User: The target is polynucleotide kinase: MDINRSVKENDAVMFDIDDTLISSRDKKVIEPVYNIYKSVKEKGYKIVIITARPGFQENIEWTERQLREINVQYDVLVFTPPENKGKFKRNSNYNYILSVGDMDTDLTDSVYSIKISM
The starting minibinder is: QYEYVKKAGESDSEDSREAEFLVVKSQFEWEKKMFEKIKNSGDEKELKKAKGYLYMAQFKLRQLVGEDYDVNVDFGDNIKFDSLEEVIKYYN

The predicted pose of the binder on its target:
């Protein structure tokens, strides 16, 4: 789907990490998802990454490094249980236009969603 | 339930040791519940994620309270890790 709307100041796109941006099988970038990321970033959307990875400091630092290594920049990085991803989006000041993820818990509380299947 | 949010350019906040322990213990109990739910489901992708998250929580607890914390978890494999960093590297 091509999003042809004007991008407003707090319009955002959400991405999961594992089995969305990065394959958990081989730890490589999932290129179709990376292409979506590049497209929406170029259009001026805020980028919000929400992961169910445990939010320990060491894991946060690893995750930040991993995302940097694959050239993914973000406005917000969130570590939260799957069941709380929608709550975070609802309590945010952002308007979530698109959510991209492999689990149904990723895909709530946005205007559009893309489910990634592998 | 634990949540961490980092905006671009922000510094991490510091927590007291007691608060950190309670948060990590809560995370461990949650990850244990999720692993038990998934381990017989036949979903290998979700099993690997649940196992990795539980390993991470277990090692973080050991780091905070020492090796006396008994977490009697049968992961169903013989993989040995020496540190939290090794677990993170293996599963992330």
């Amino acid at each position: 789907m091509d999003i042809n709307r004007s991008v407003k100041e707090n319009d955002a796109v959400m991405f999961d990490i594992d089995d969305t941006l990065i394959s958990s099988r081989d730890k490589k970038v999932i290129e179709p998802v990376y292409n979506i990321y590049k497209s929406v970033k170029e259009k001026g959307y805020k980028i919000v990454i929400i992961t169910a990875r445990p939010g320990f400091q060491e894991n946060i630092e690893w995750t930040e490094r991993q995302l940097r290594e694959i050239n993914v920049q973000y406005d917000v990085l969130v570590f939260t249980p799957p069941e709380n991803k929608g709550k975070f989006k609802r309590n945010s000041n952002y308007n979530y236009i698109l959510s991209v993820g492999d689990m149904d818990t990723d895909l709530t509380d946005s205007v559009y969603s893309i489910k990634i299947s592998m | 339930q634990y949540e961490y949010v980092k905006k671009a350019g922000e510094s991490d906040s510091e927590d007291s040791r007691e608060a950190e322990f309670l948060v990590v213990k809560s995370q461990f109990e949650w990850e244990k519940k999720m692993f038990e739910k998934i381990k017989n489901s036949g979903d290998e992708k979700e099993l690997k994620k649940a196992k990795g998250y539980l390993y991470m929580a277990q090692f973080k607890l050991r780091q905070l309270v020492g090796e006396d914390y008994d977490v009697n978890v049968d992961f169903g494999d013989n993989i040995k890790f020496d540190s939290l960093e090794e677990v993170i590297k293996y599963y992330n």

Expert: All structures and outcomes here are model predictions, untested by experiment.

User: What does the binder replacement Q63R do in the first trial?

Expert: It is predicted to be strongly deleterious. Gln63, in helix 2, only grazes the target's Glu58. Arginine might seem a good partner for that acid, but the variant cannot be placed confidently, so contacts do not explain the loss.

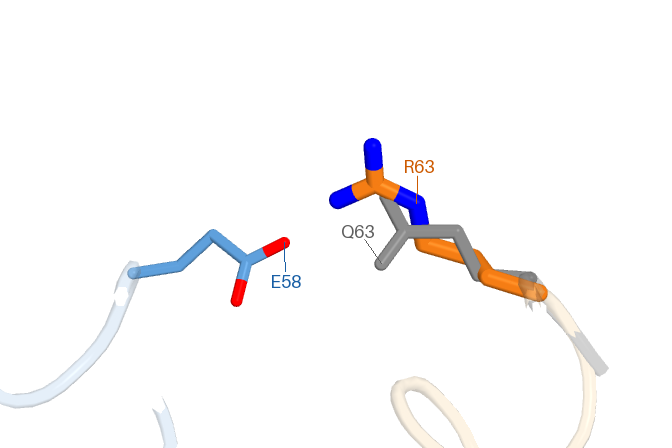
Q63R beside target Glu58, with the old side chain gray, the new one orange and target residues blue. The close-ups each come from a single predicted structure, whose polar contacts are dashed; the text counts only contacts that most of the models share.

User: And N92I, at the binder's C terminus?

Expert: This is expected to be a weaker binder. Asn92 rests against target Arg53 and Trp62 and hydrogen-bonds to Asn59 and, through its backbone, Gln66. Isoleucine's side chain cannot hydrogen-bond, which may be why no reliable pose emerges.

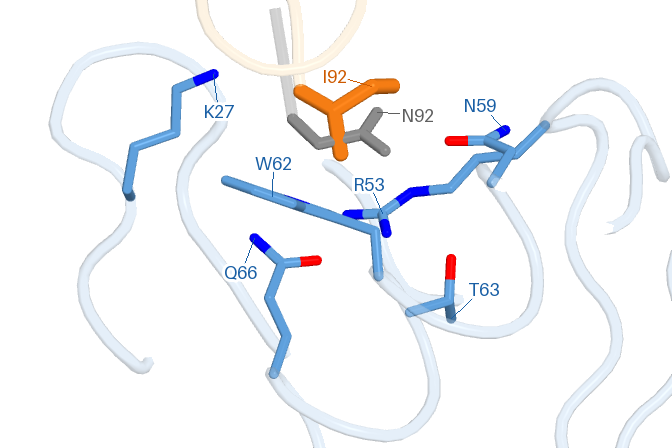
N92I among target Arg53, Asn59, Trp62 and Gln66.

User: What about Y2S with K60S?

Expert: By the model, this variant is far less likely to bind. Tyr2 contacts target Gly55, while Lys60 lies against target Phe56 and forms a salt bridge with Glu58. Serines lack their reach and the lysine's charge, and the pose becomes uncertain. Either replacement could be responsible.

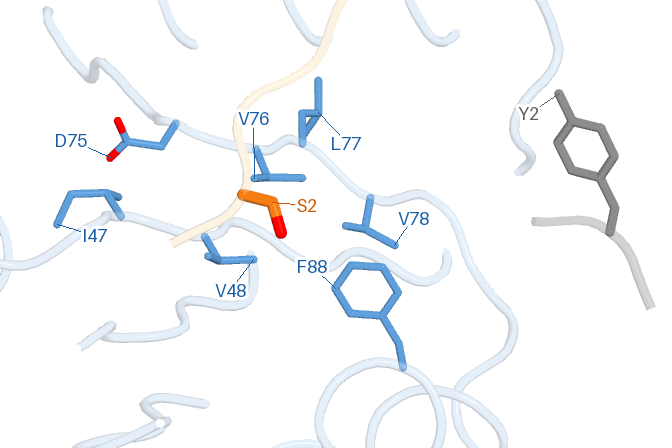
Y2S overlaid on the earlier pose, with target Val76, Leu77 and Val78.

User: How about Y2N with A8Y?

Expert: The pair is predicted to be deleterious. The pose changes: Asn2 lacks the tyrosine's contact with target Gly55, and position 8 leaves target Asp75 for Val78, Phe79, Thr80 and Phe88. These new contacts apparently do not compensate.

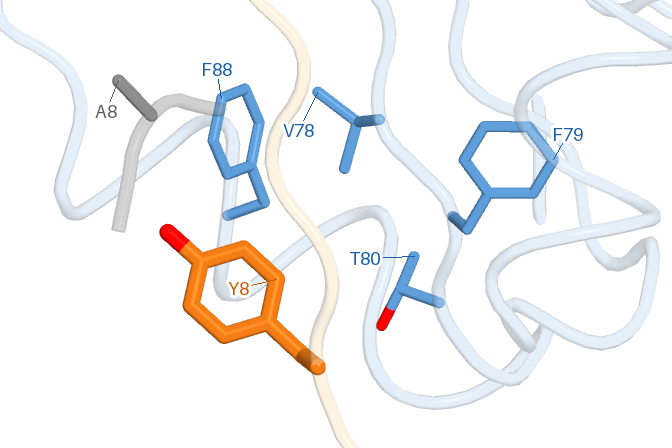
A8Y in the new pose, with target Val78, Phe79, Thr80 and Phe88.

User: What happens with I88F, in helix 3?

Expert: A much weaker binder is expected, so the start remains the reference. Ile88 fits against target Glu58, Asn59 and Trp62. Phenylalanine yields no dependable pose, perhaps because its ring is too bulky there.

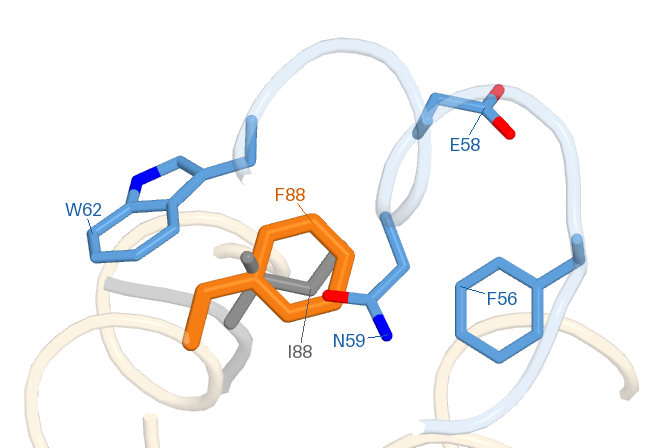
I88F near target Phe56, Glu58, Asn59 and Trp62.

User: And E31W, in helix 1?

Expert: This is expected to be a much stronger binder, and it becomes the reference. Glu31 hardly reaches target Pro54, whereas Trp31 lies against target Ala52 and Pro82 and hydrogen-bonds to the Ala52 backbone. An indole probably suits this nonpolar patch better than a carboxylate. Elsewhere, binder Glu20 and Gln27 gain contacts while Gln1 and Tyr2 lose some.

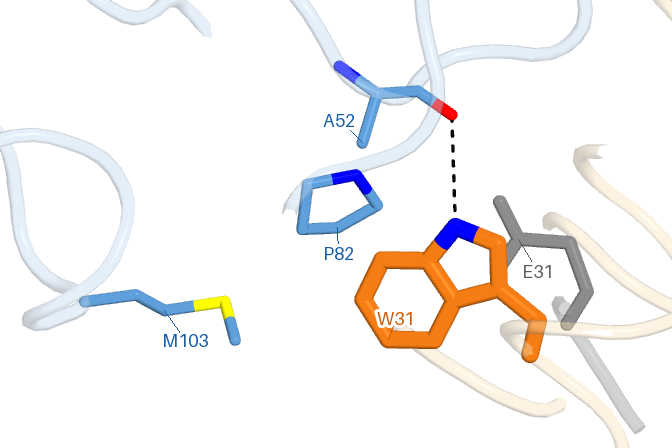
E31W with target Ala52, Pro82 and Met103.

User: What do Q27E and W30Y do together?

Expert: They are predicted to be neutral and are not kept. Gln27 hydrogen-bonds to the target backbone at Ala52, Arg53 and Gly55; of these bonds, Glu27 retains only the last. Tyr30 preserves the tryptophan's packing and adds a hydrogen bond to target Glu83, possibly offsetting the loss.

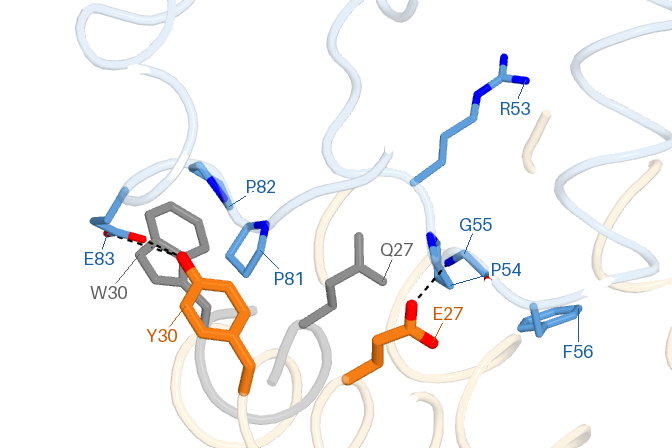
Q27E and W30Y with target Pro54, Gly55, Pro82 and Glu83.

User: What about M34I?

Expert: The model finds binding about equally likely, and the reference stands. Neither side chain at this helix 1 position touches the target consistently.

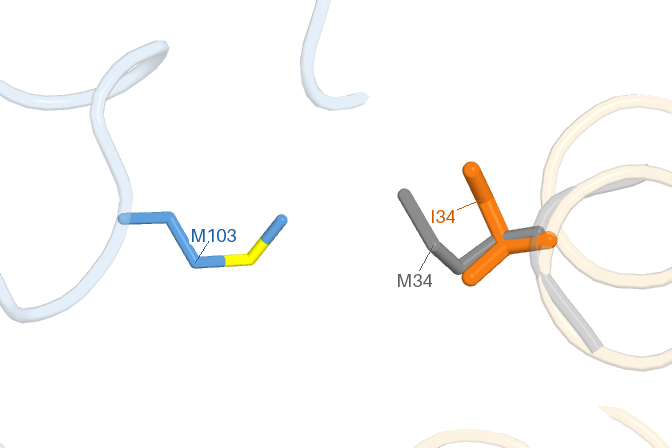
M34I with target Met103.

User: And Y4L with K89E?

Expert: The predicted effect is neutral, so neither carries forward. Leu4, in the binder's strand, keeps the contact with target Ile60 and the backbone pairing with Phe79. Glu89 rests on target Trp62 as the lysine does and adds a hydrogen bond to it, while binder Asn92 loses its bond to target Gln66.

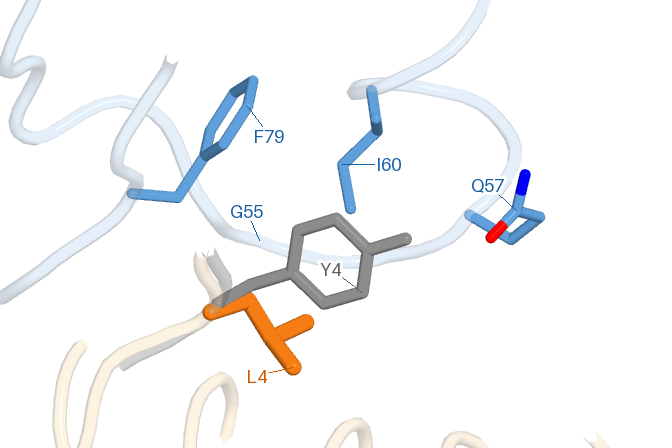
Y4L among target Gly55, Gln57, Ile60 and Phe79.

User: How does L84R fare, in helix 3?

Expert: It is predicted to be highly deleterious. Leu84 sits against target Phe56 and Glu58. Arginine forms a salt bridge with Glu58 but gives up that packing, suggesting that nonpolar coverage matters more here than charge pairing. Binder Asp12 also ends up near the like-charged target Glu64.

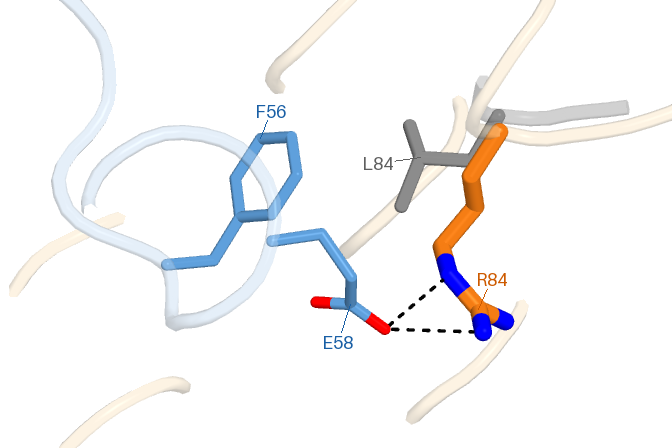
L84R beside target Phe56 and Glu58.

User: What does W30Y do alone?

Expert: It is expected to bind about as well as the reference, which stays. Tyr30 still meets target Pro82 and Glu83, trading contact with Pro81 for a hydrogen bond to Glu83, while binder Gln27 loses some bonds. Either aromatic ring seems acceptable.

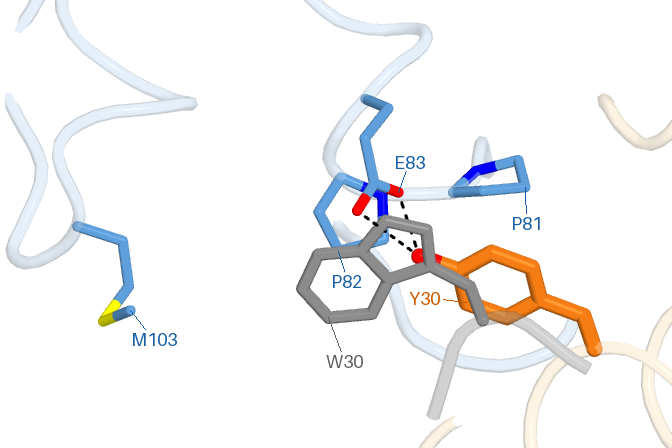
W30Y with target Pro81, Pro82, Glu83 and Met103.

User: And V5E with A8P?

Expert: This trial is predicted to be neutral, leaving the reference unchanged. Position 5 loses target Val78 and Phe88, position 8 loses target Asp75, and binder Tyr4 lets go too. Binder Gln1 and Tyr2 instead engage target Leu77 and Ile60, so this segment may have alternative ways to attach.

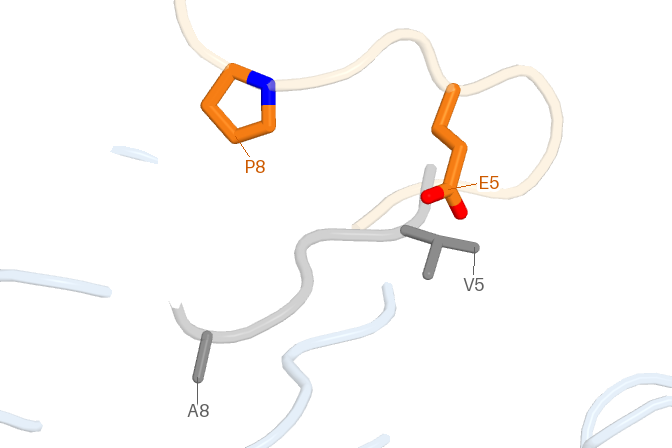
V5E and A8P in the new pose, with no target residue close enough to draw.

User: What about K48R, in helix 2?

Expert: The replacement is predicted to be beneficial and joins the reference. Lys48 only brushes target Ser24, whereas arginine hydrogen-bonds to its backbone, plausibly thanks to its longer reach. Contacts also shift around binder Gln27, Trp30 and Trp31.

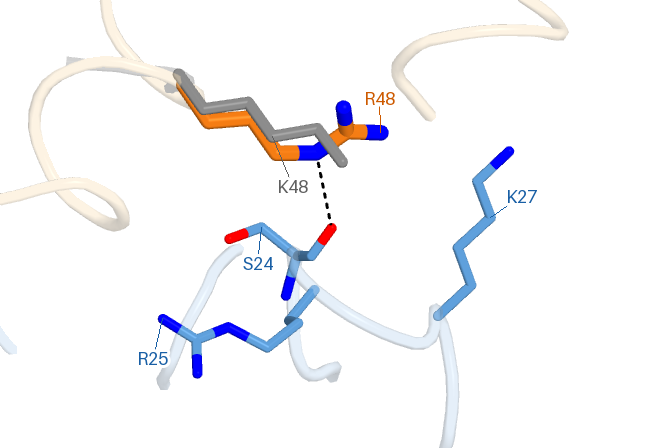
K48R near target Ser24, Arg25 and Lys27.

User: How do D15M and E46L fare together?

Expert: By the model, this variant is more likely to bind, and it becomes the reference. Neither acid has a lasting target contact beforehand. Leu46, in helix 2, now makes a hydrophobic contact with target Met103, and Met15, in a loop, bonds through its backbone to target Gln57. Binder Lys49 also switches from target Asp19 to Asp18. Neither replacement can be credited alone.

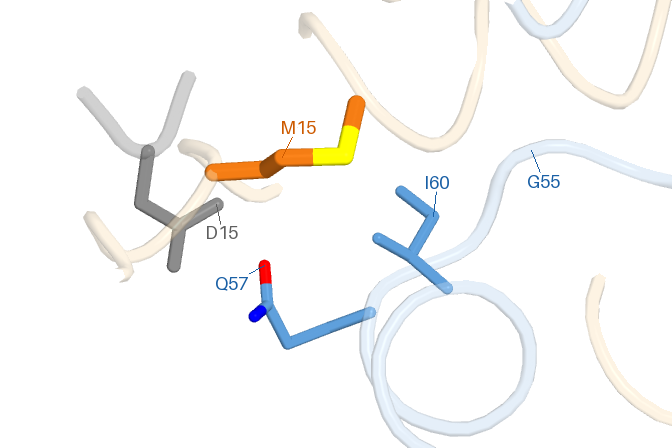
D15M with target Gly55, Gln57 and Ile60.

User: And M56F, in helix 2?

Expert: A far weaker binder is expected. Both side chains lie against target Pro54 and Phe56, so the local contacts do not explain it. The rigid ring may displace the binder, since its Arg48 and Lys89 lose hydrogen bonds to target Ser24 and Lys27.

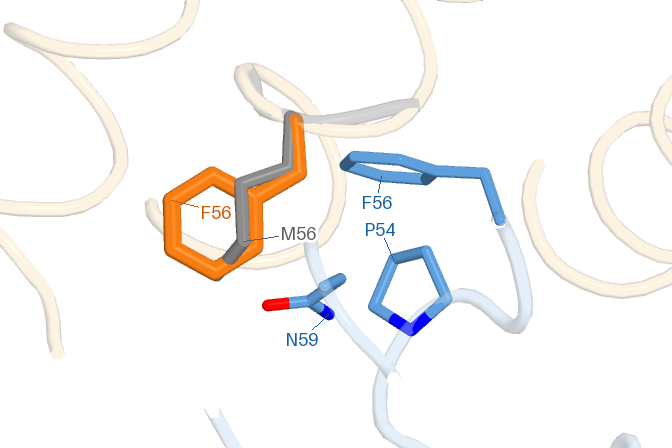
M56F beside target Pro54, Phe56 and Asn59.

User: What does K6S do, in the strand?

Expert: It is predicted to be neutral and is not kept. Serine loses the salt bridge to target Glu64 but retains backbone pairing with Leu77, suggesting that this charge pair is dispensable.

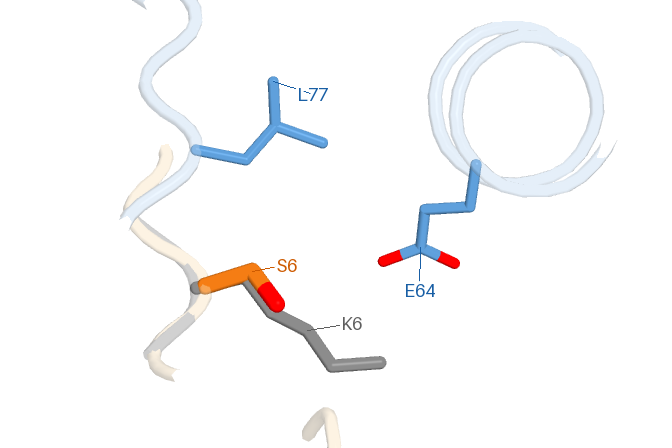
K6S with target Glu64 and Leu77.

User: Which design is best overall?

Expert: The one carrying D15M, E31W, E46L and K48R, expected to be a much stronger binder than the start: QYEYVKKAGESDSEMSREAEFLVVKSQFEWWKKMFEKIKNSGDEKLLRKAKGYLYMAQFKLRQLVGEDYDVNVDFGDNIKFDSLEEVIKYYN

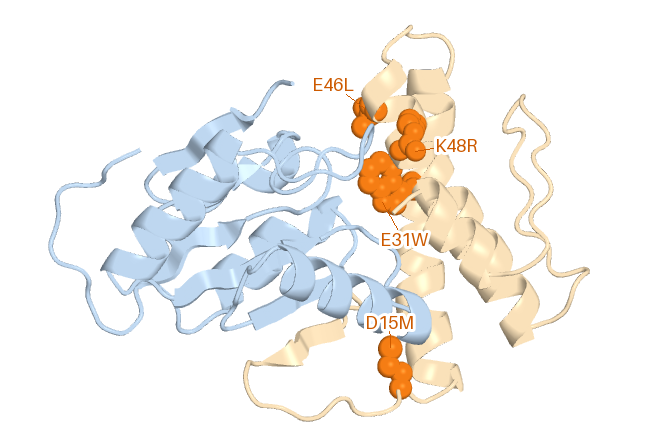
The final complex, with the target pale blue, the binder pale orange and the side chains changed from the start as orange spheres.

User: What does this target want from a binder?

Expert: The predictions favor nonpolar coverage of the target's Ala52 to Phe56 loop and nearby Pro82, Met103 and Trp62. On the binder, that means tryptophan at 31, an aromatic ring at 30, and nonaromatic hydrophobic side chains at Met56, Leu84 and Ile88, with Met15 and Leu46 favored as a pair. Around these, Arg48 and Asn92 supply hydrogen bonds, as does the more tolerant Gln27. The binder's strand pairs with the target backbone at Leu77 and Phe79 and accepts several side-chain changes.

The predictions disfavor phenylalanine at binder positions 56 or 88, arginine at 63 or 84, isoleucine at 92, and the pairs Y2S with K60S and Y2N with A8Y. Near target Phe56, they favor keeping close nonpolar packing over trading it for a salt bridge.